# A nanobody against a Bacteroidota DNA repair protein

A phenylalanine on a helix marks this site on the target, a DNA repair protein from Bacteroidota. Around it lie acidic side chains and partly hydrophobic loops.

Target sequence: MTYKIPTQVTEVKMVYYNKVKAADRPQVKSSFDAYEILAANWDEGTINLYEEFFILLLDRASRVMGRYPVSQGGVAGTVVDAKIIFAAALKCRASSLILAHNHPSGQLRASQADIALTNKLVKAGELLDILVLDHLILSPEGGYLSFADEGMI

Starting nanobody: EVQLVESGGGVVQPGGSLRLSCAASGFTFSLSPMYWYRQAAGIERELIASINVDGRTHYVDSVKGRFTISRDNSENTMYLQMNSLRAEDTGLYYCAAIVTLDGEPSYGNQKMYWGQGTLVTVSS

Every structure and binding effect here comes from computation, not measurement. Residues are numbered sequentially along each chain, not by an antibody scheme. Each candidate is compared with the parent sequence, the best design so far.

## CDR2 and the target helix

Binder Asn52 rests against target Phe32 and hydrogen-bonds to target Asp33. Is N52V likely to gain or lose affinity?

Prediction: Likely to lose a great deal. No reliable binding mode emerges. Valine's side chain cannot hydrogen-bond to Asp33, which may explain the loss.

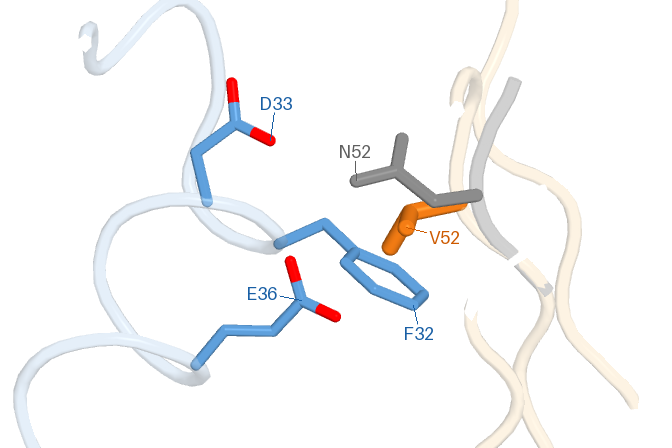
N52V overlaid on the parent complex near target Phe32, Asp33 and Glu36, with the old side chain gray, the new orange and target residues blue. The close-ups each come from a single predicted structure, whose polar contacts are dashed; the text follows the consensus of the predictions, so the two can differ.

## CDR3 and neighboring CDR1

Binder Pro105 grazes target Lys29. Should you expect P105W to leave binding intact, or change it?

Prediction: Change it, much for the worse. The candidate has no convincing placement. Tryptophan may be too bulky, or CDR3 may need proline's rigidity.

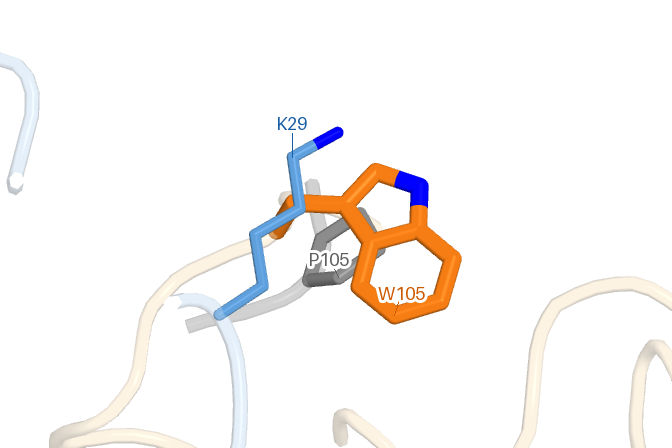
P105W beside target Lys29.

Binder Ile98 only brushes target Ser30, Ser31 and Asp149. Would I98R make binding worse or better?

Prediction: Better, and I98R is carried forward. Arg98 lies against Ser30 and forms a salt bridge with Asp149, the probable source of the gain. Nearby, binder Pro33 and Tyr35 leave target Phe32, and that tyrosine's hydrogen bond moves from target Tyr144 to Ser31.

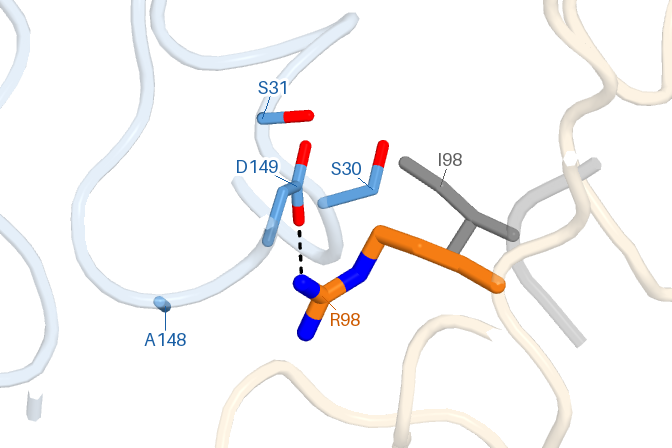
I98R among target Ser30, Ser31, Ala148 and Asp149.

Binder Pro33, in CDR1, now lightly touches target Ser30. Is binding enhanced by P33T?

Prediction: No, diminished. The nanobody sits differently, with Thr33 just reaching target Gly151. Proline may help by shaping CDR1.

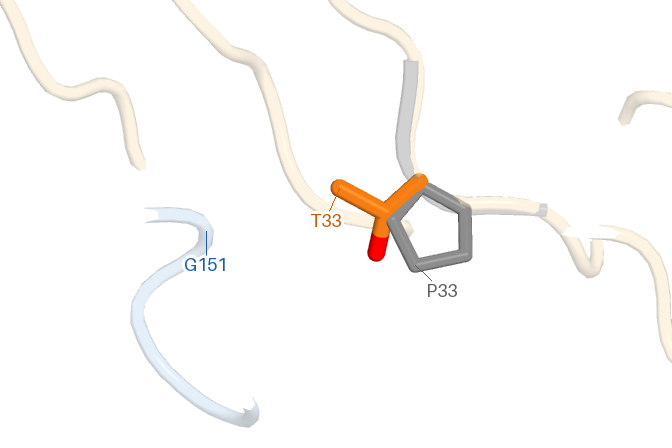
P33T near target Gly151, with the parent binder overlaid on the new arrangement.

Binder Thr100 and Gly108, in CDR3, make no lasting target contact. With T100Y and G108R together, would the nanobody lose grip?

Prediction: Yes, its grip would loosen greatly. It adopts another orientation, where Tyr100 skims target Asp149 and Arg108 hydrogen-bonds to target Ser62 and Ser96. This candidate alone cannot assign blame to either edit.

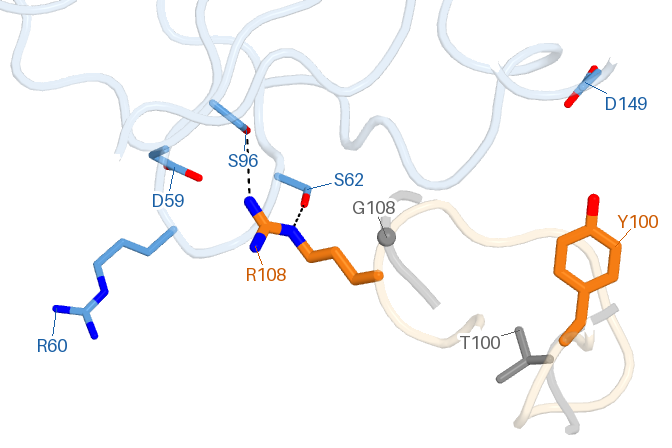
T100Y and G108R with target Ser62, Ser96 and Asp149.

Is T100Y alone, replacing that same noncontacting threonine, likely to gain or lose affinity?

Prediction: Likely to lose heavily, with no dependable complex. Tyrosine is enough to harm this parent sequence, perhaps because its ring fits poorly among the current CDR3 side chains.

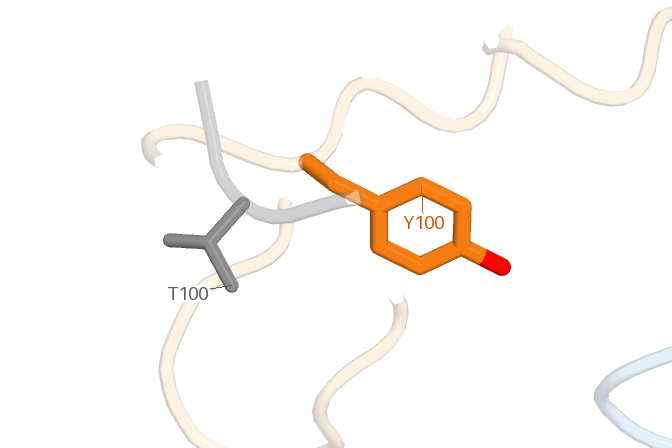
T100Y, with no target residue close enough to draw.

## The CDR3 and CDR2 flanks

Binder Gln110 sits at the fringe of target Lys29 and Ser30. Should you expect Q110Y to preserve binding or change it?

Prediction: Change it, sharply for the worse. No clear binding mode remains. The glutamine's faint contacts do not explain so large a loss.

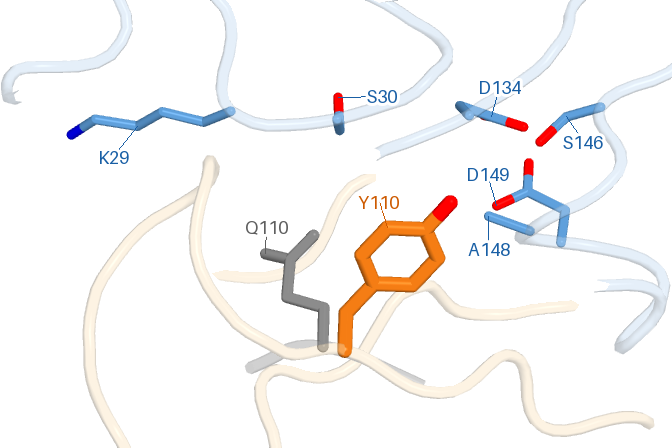
Q110Y overlaid on the parent complex near target Lys29, Ser30, Asp134 and Asp149.

Binder His58, in CDR2, nestles against target Phe32, Tyr35 and Glu36, while binder Gln110 grazes target Lys29 and Ser30. Would H58K with Q110R make binding worse or better?

Prediction: Far worse, and the nanobody cannot be placed reliably. Losing histidine's flat ring could cost aromatic packing, but neither edit is tested alone.

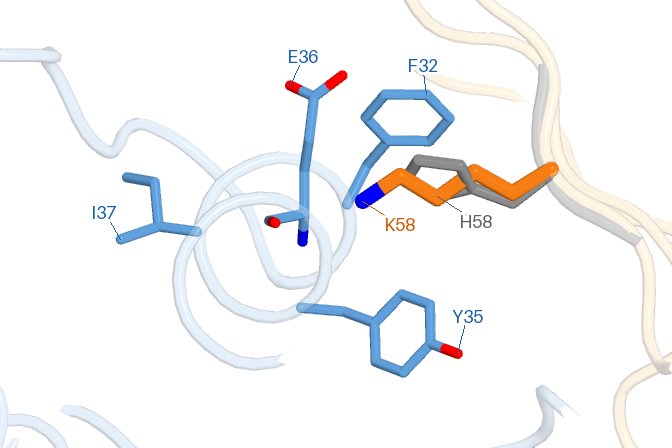
H58K overlaid on the parent complex near target Phe32, Tyr35 and Glu36.

Binder Gly108 has no stable partner on the target. Is binding enhanced by G108R alone?

Prediction: Yes, enhanced, and G108R joins the parent sequence. Arg108 leans on target Leu131, suggesting that the hydrocarbon part of its long side chain supplies useful packing.

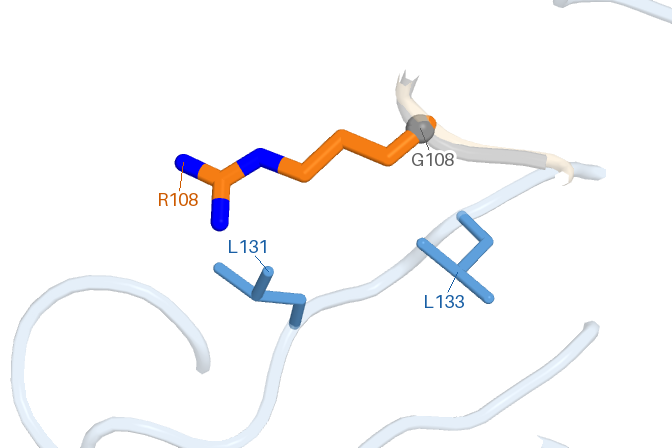
G108R beside target Leu131 and Leu133.

## Around target Ser30 and Asp149

Binder Pro33 brushes target Ser30, while binder Arg98 presses on that serine and pairs with target Asp149. With P33T and R98V, would the nanobody lose grip?

Prediction: Yes, its grip would loosen greatly. Thr33 meets target Phe32, but Val98 scarcely reaches Asp149. The Arg98 salt bridge disappears, as do the bridge from binder Arg45 to target Glu150 and the contact of binder Val60 with target Gly142. These losses plausibly contribute, though each edit's share is unclear.

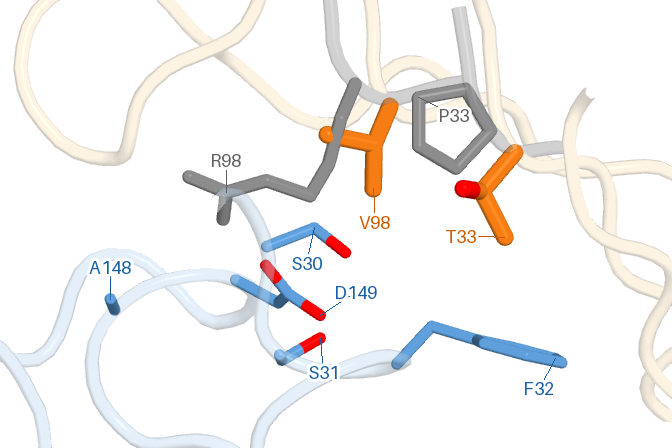
P33T and R98V near target Ser30, Phe32 and Asp149.

In the parent sequence, Arg98 still engages target Ser30 and Asp149, and Thr100 has no steady partner. Is R98V with T100Y likely to gain or lose affinity?

Prediction: Likely to gain, and both edits are kept. Val98 gives up the salt bridge, while Tyr100 hydrogen-bonds to the backbone of target Lys29. This candidate differs from the unfavorable T100Y and G108R pairing only at position 98, so the smaller valine may give the tyrosine room to settle.

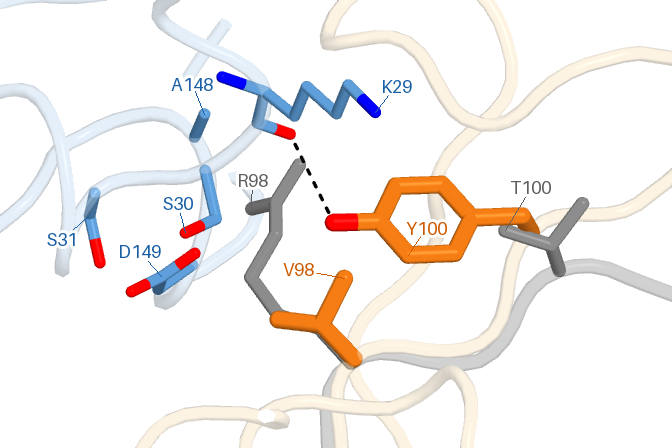
R98V and T100Y near target Lys29, Ser30 and Asp149.

Binder His58 now rests on target Tyr35, and binder Tyr100 bonds to the target Lys29 backbone. Should you expect H58F with Y100T to leave binding intact, or change it?

Prediction: Change it, much for the worse. No trustworthy complex results. Losing the tyrosine's reach, the histidine's polarity or both could be responsible.

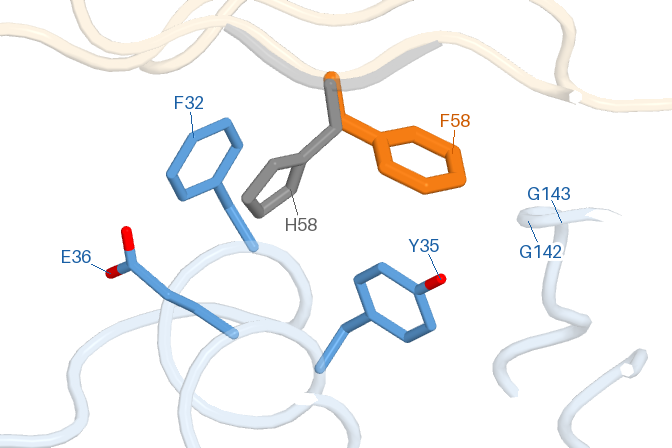
H58F overlaid on the parent complex near target Phe32, Tyr35 and Glu36.

## Along the target's Lys29 loop

Binder Pro105 still just touches target Lys29. With the surrounding CDR3 now edited, would P105W make binding worse or better?

Prediction: Far worse again, with no settled placement. The same result in both backgrounds suggests a local need for a compact or rigid residue.

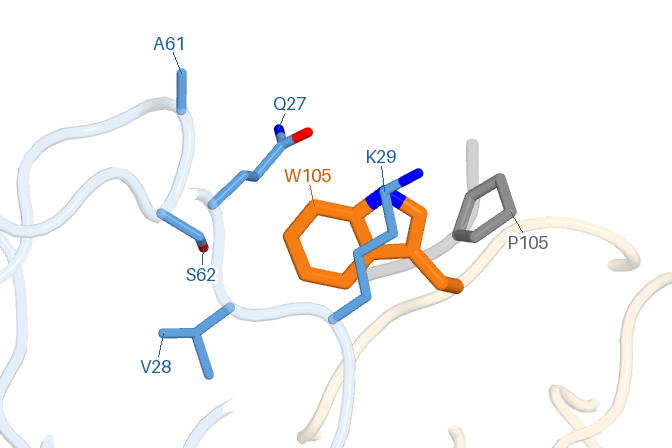
P105W near target Gln27, Val28, Lys29, Ala61 and Ser62.

Binder Tyr35 hydrogen-bonds to target Ser31. Binder Tyr107 lies against target Val28 through Ser31, Ile98 and Leu133, and hydrogen-bonds to target Asp134 and the Ser31 backbone. Is binding enhanced by Y35F with Y107R?

Prediction: No, greatly diminished, without a credible binding mode. Phenylalanine lacks the hydroxyl, and arginine probably fits the aromatic ring's niche poorly. Their effects cannot be separated here.

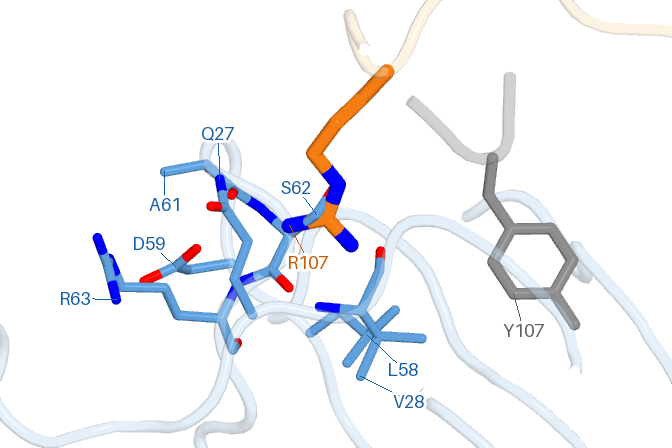
Y107R overlaid on the parent complex near target Val28, Leu58, Asp59 and Arg63.

Binder Ser106 makes glancing contact with target Lys29. With S106D, would the nanobody lose grip?

Prediction: No, its grip stays about the same, and the parent sequence is retained. Asp106 also just skims Lys29, while binder Arg108 gains contact with target Leu133. No salt bridge appears, which may be why the added charge matters little.

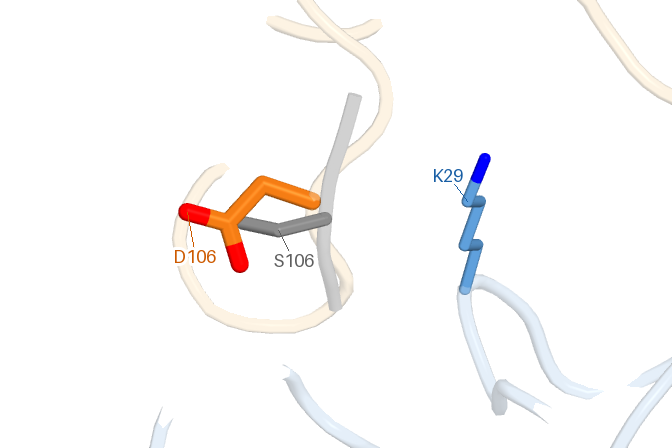
S106D beside target Lys29.

## The whole interface

The best design carries I98V, T100Y and G108R relative to the start. It is predicted to bind far better, with a confidently modelled interface.

Final nanobody: EVQLVESGGGVVQPGGSLRLSCAASGFTFSLSPMYWYRQAAGIERELIASINVDGRTHYVDSVKGRFTISRDNSENTMYLQMNSLRAEDTGLYYCAAVVYLDGEPSYRNQKMYWGQGTLVTVSS

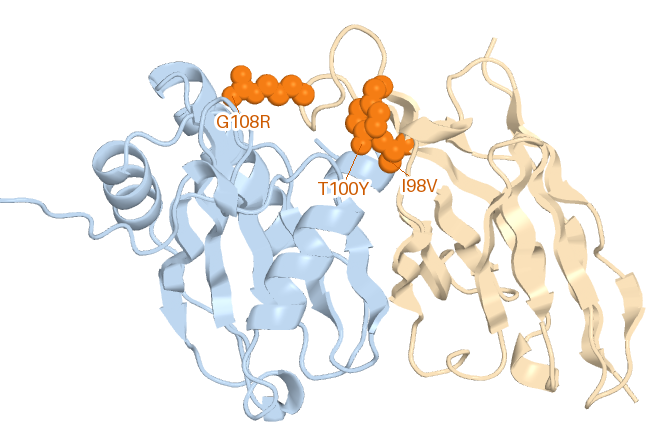
The final complex, with the target pale blue, the binder pale orange and side chains that differ from the start as orange spheres.

Along the target helix, the predictions favor side chains that combine packing with polarity. Binder Asn52 meets target Phe32 and Asp33, binder Arg56 pairs with target Glu36, binder His58 rests on target Tyr35, and the binder's own Tyr35 hydrogen-bonds to target Ser31. The unedited framework adds contacts from Arg45 to target Glu150, Leu47 to target Tyr144 and Asp61 to target Glu141.

In CDR3, they favor keeping Tyr107, whose ring and hydroxyl suit the niche by target Leu133 and Asp134, and a long arginine at 108 against target Leu131. Binder positions 98 and 100 are best chosen together: arginine with threonine is favorable, valine with tyrosine more so, and arginine with tyrosine very poor.

The predictions argue against valine at binder position 52, tryptophan for Pro105, threonine for Pro33 and tyrosine at 110. Replacing binder Tyr35, His58 or Tyr107 also looks risky, though that evidence comes only from paired edits.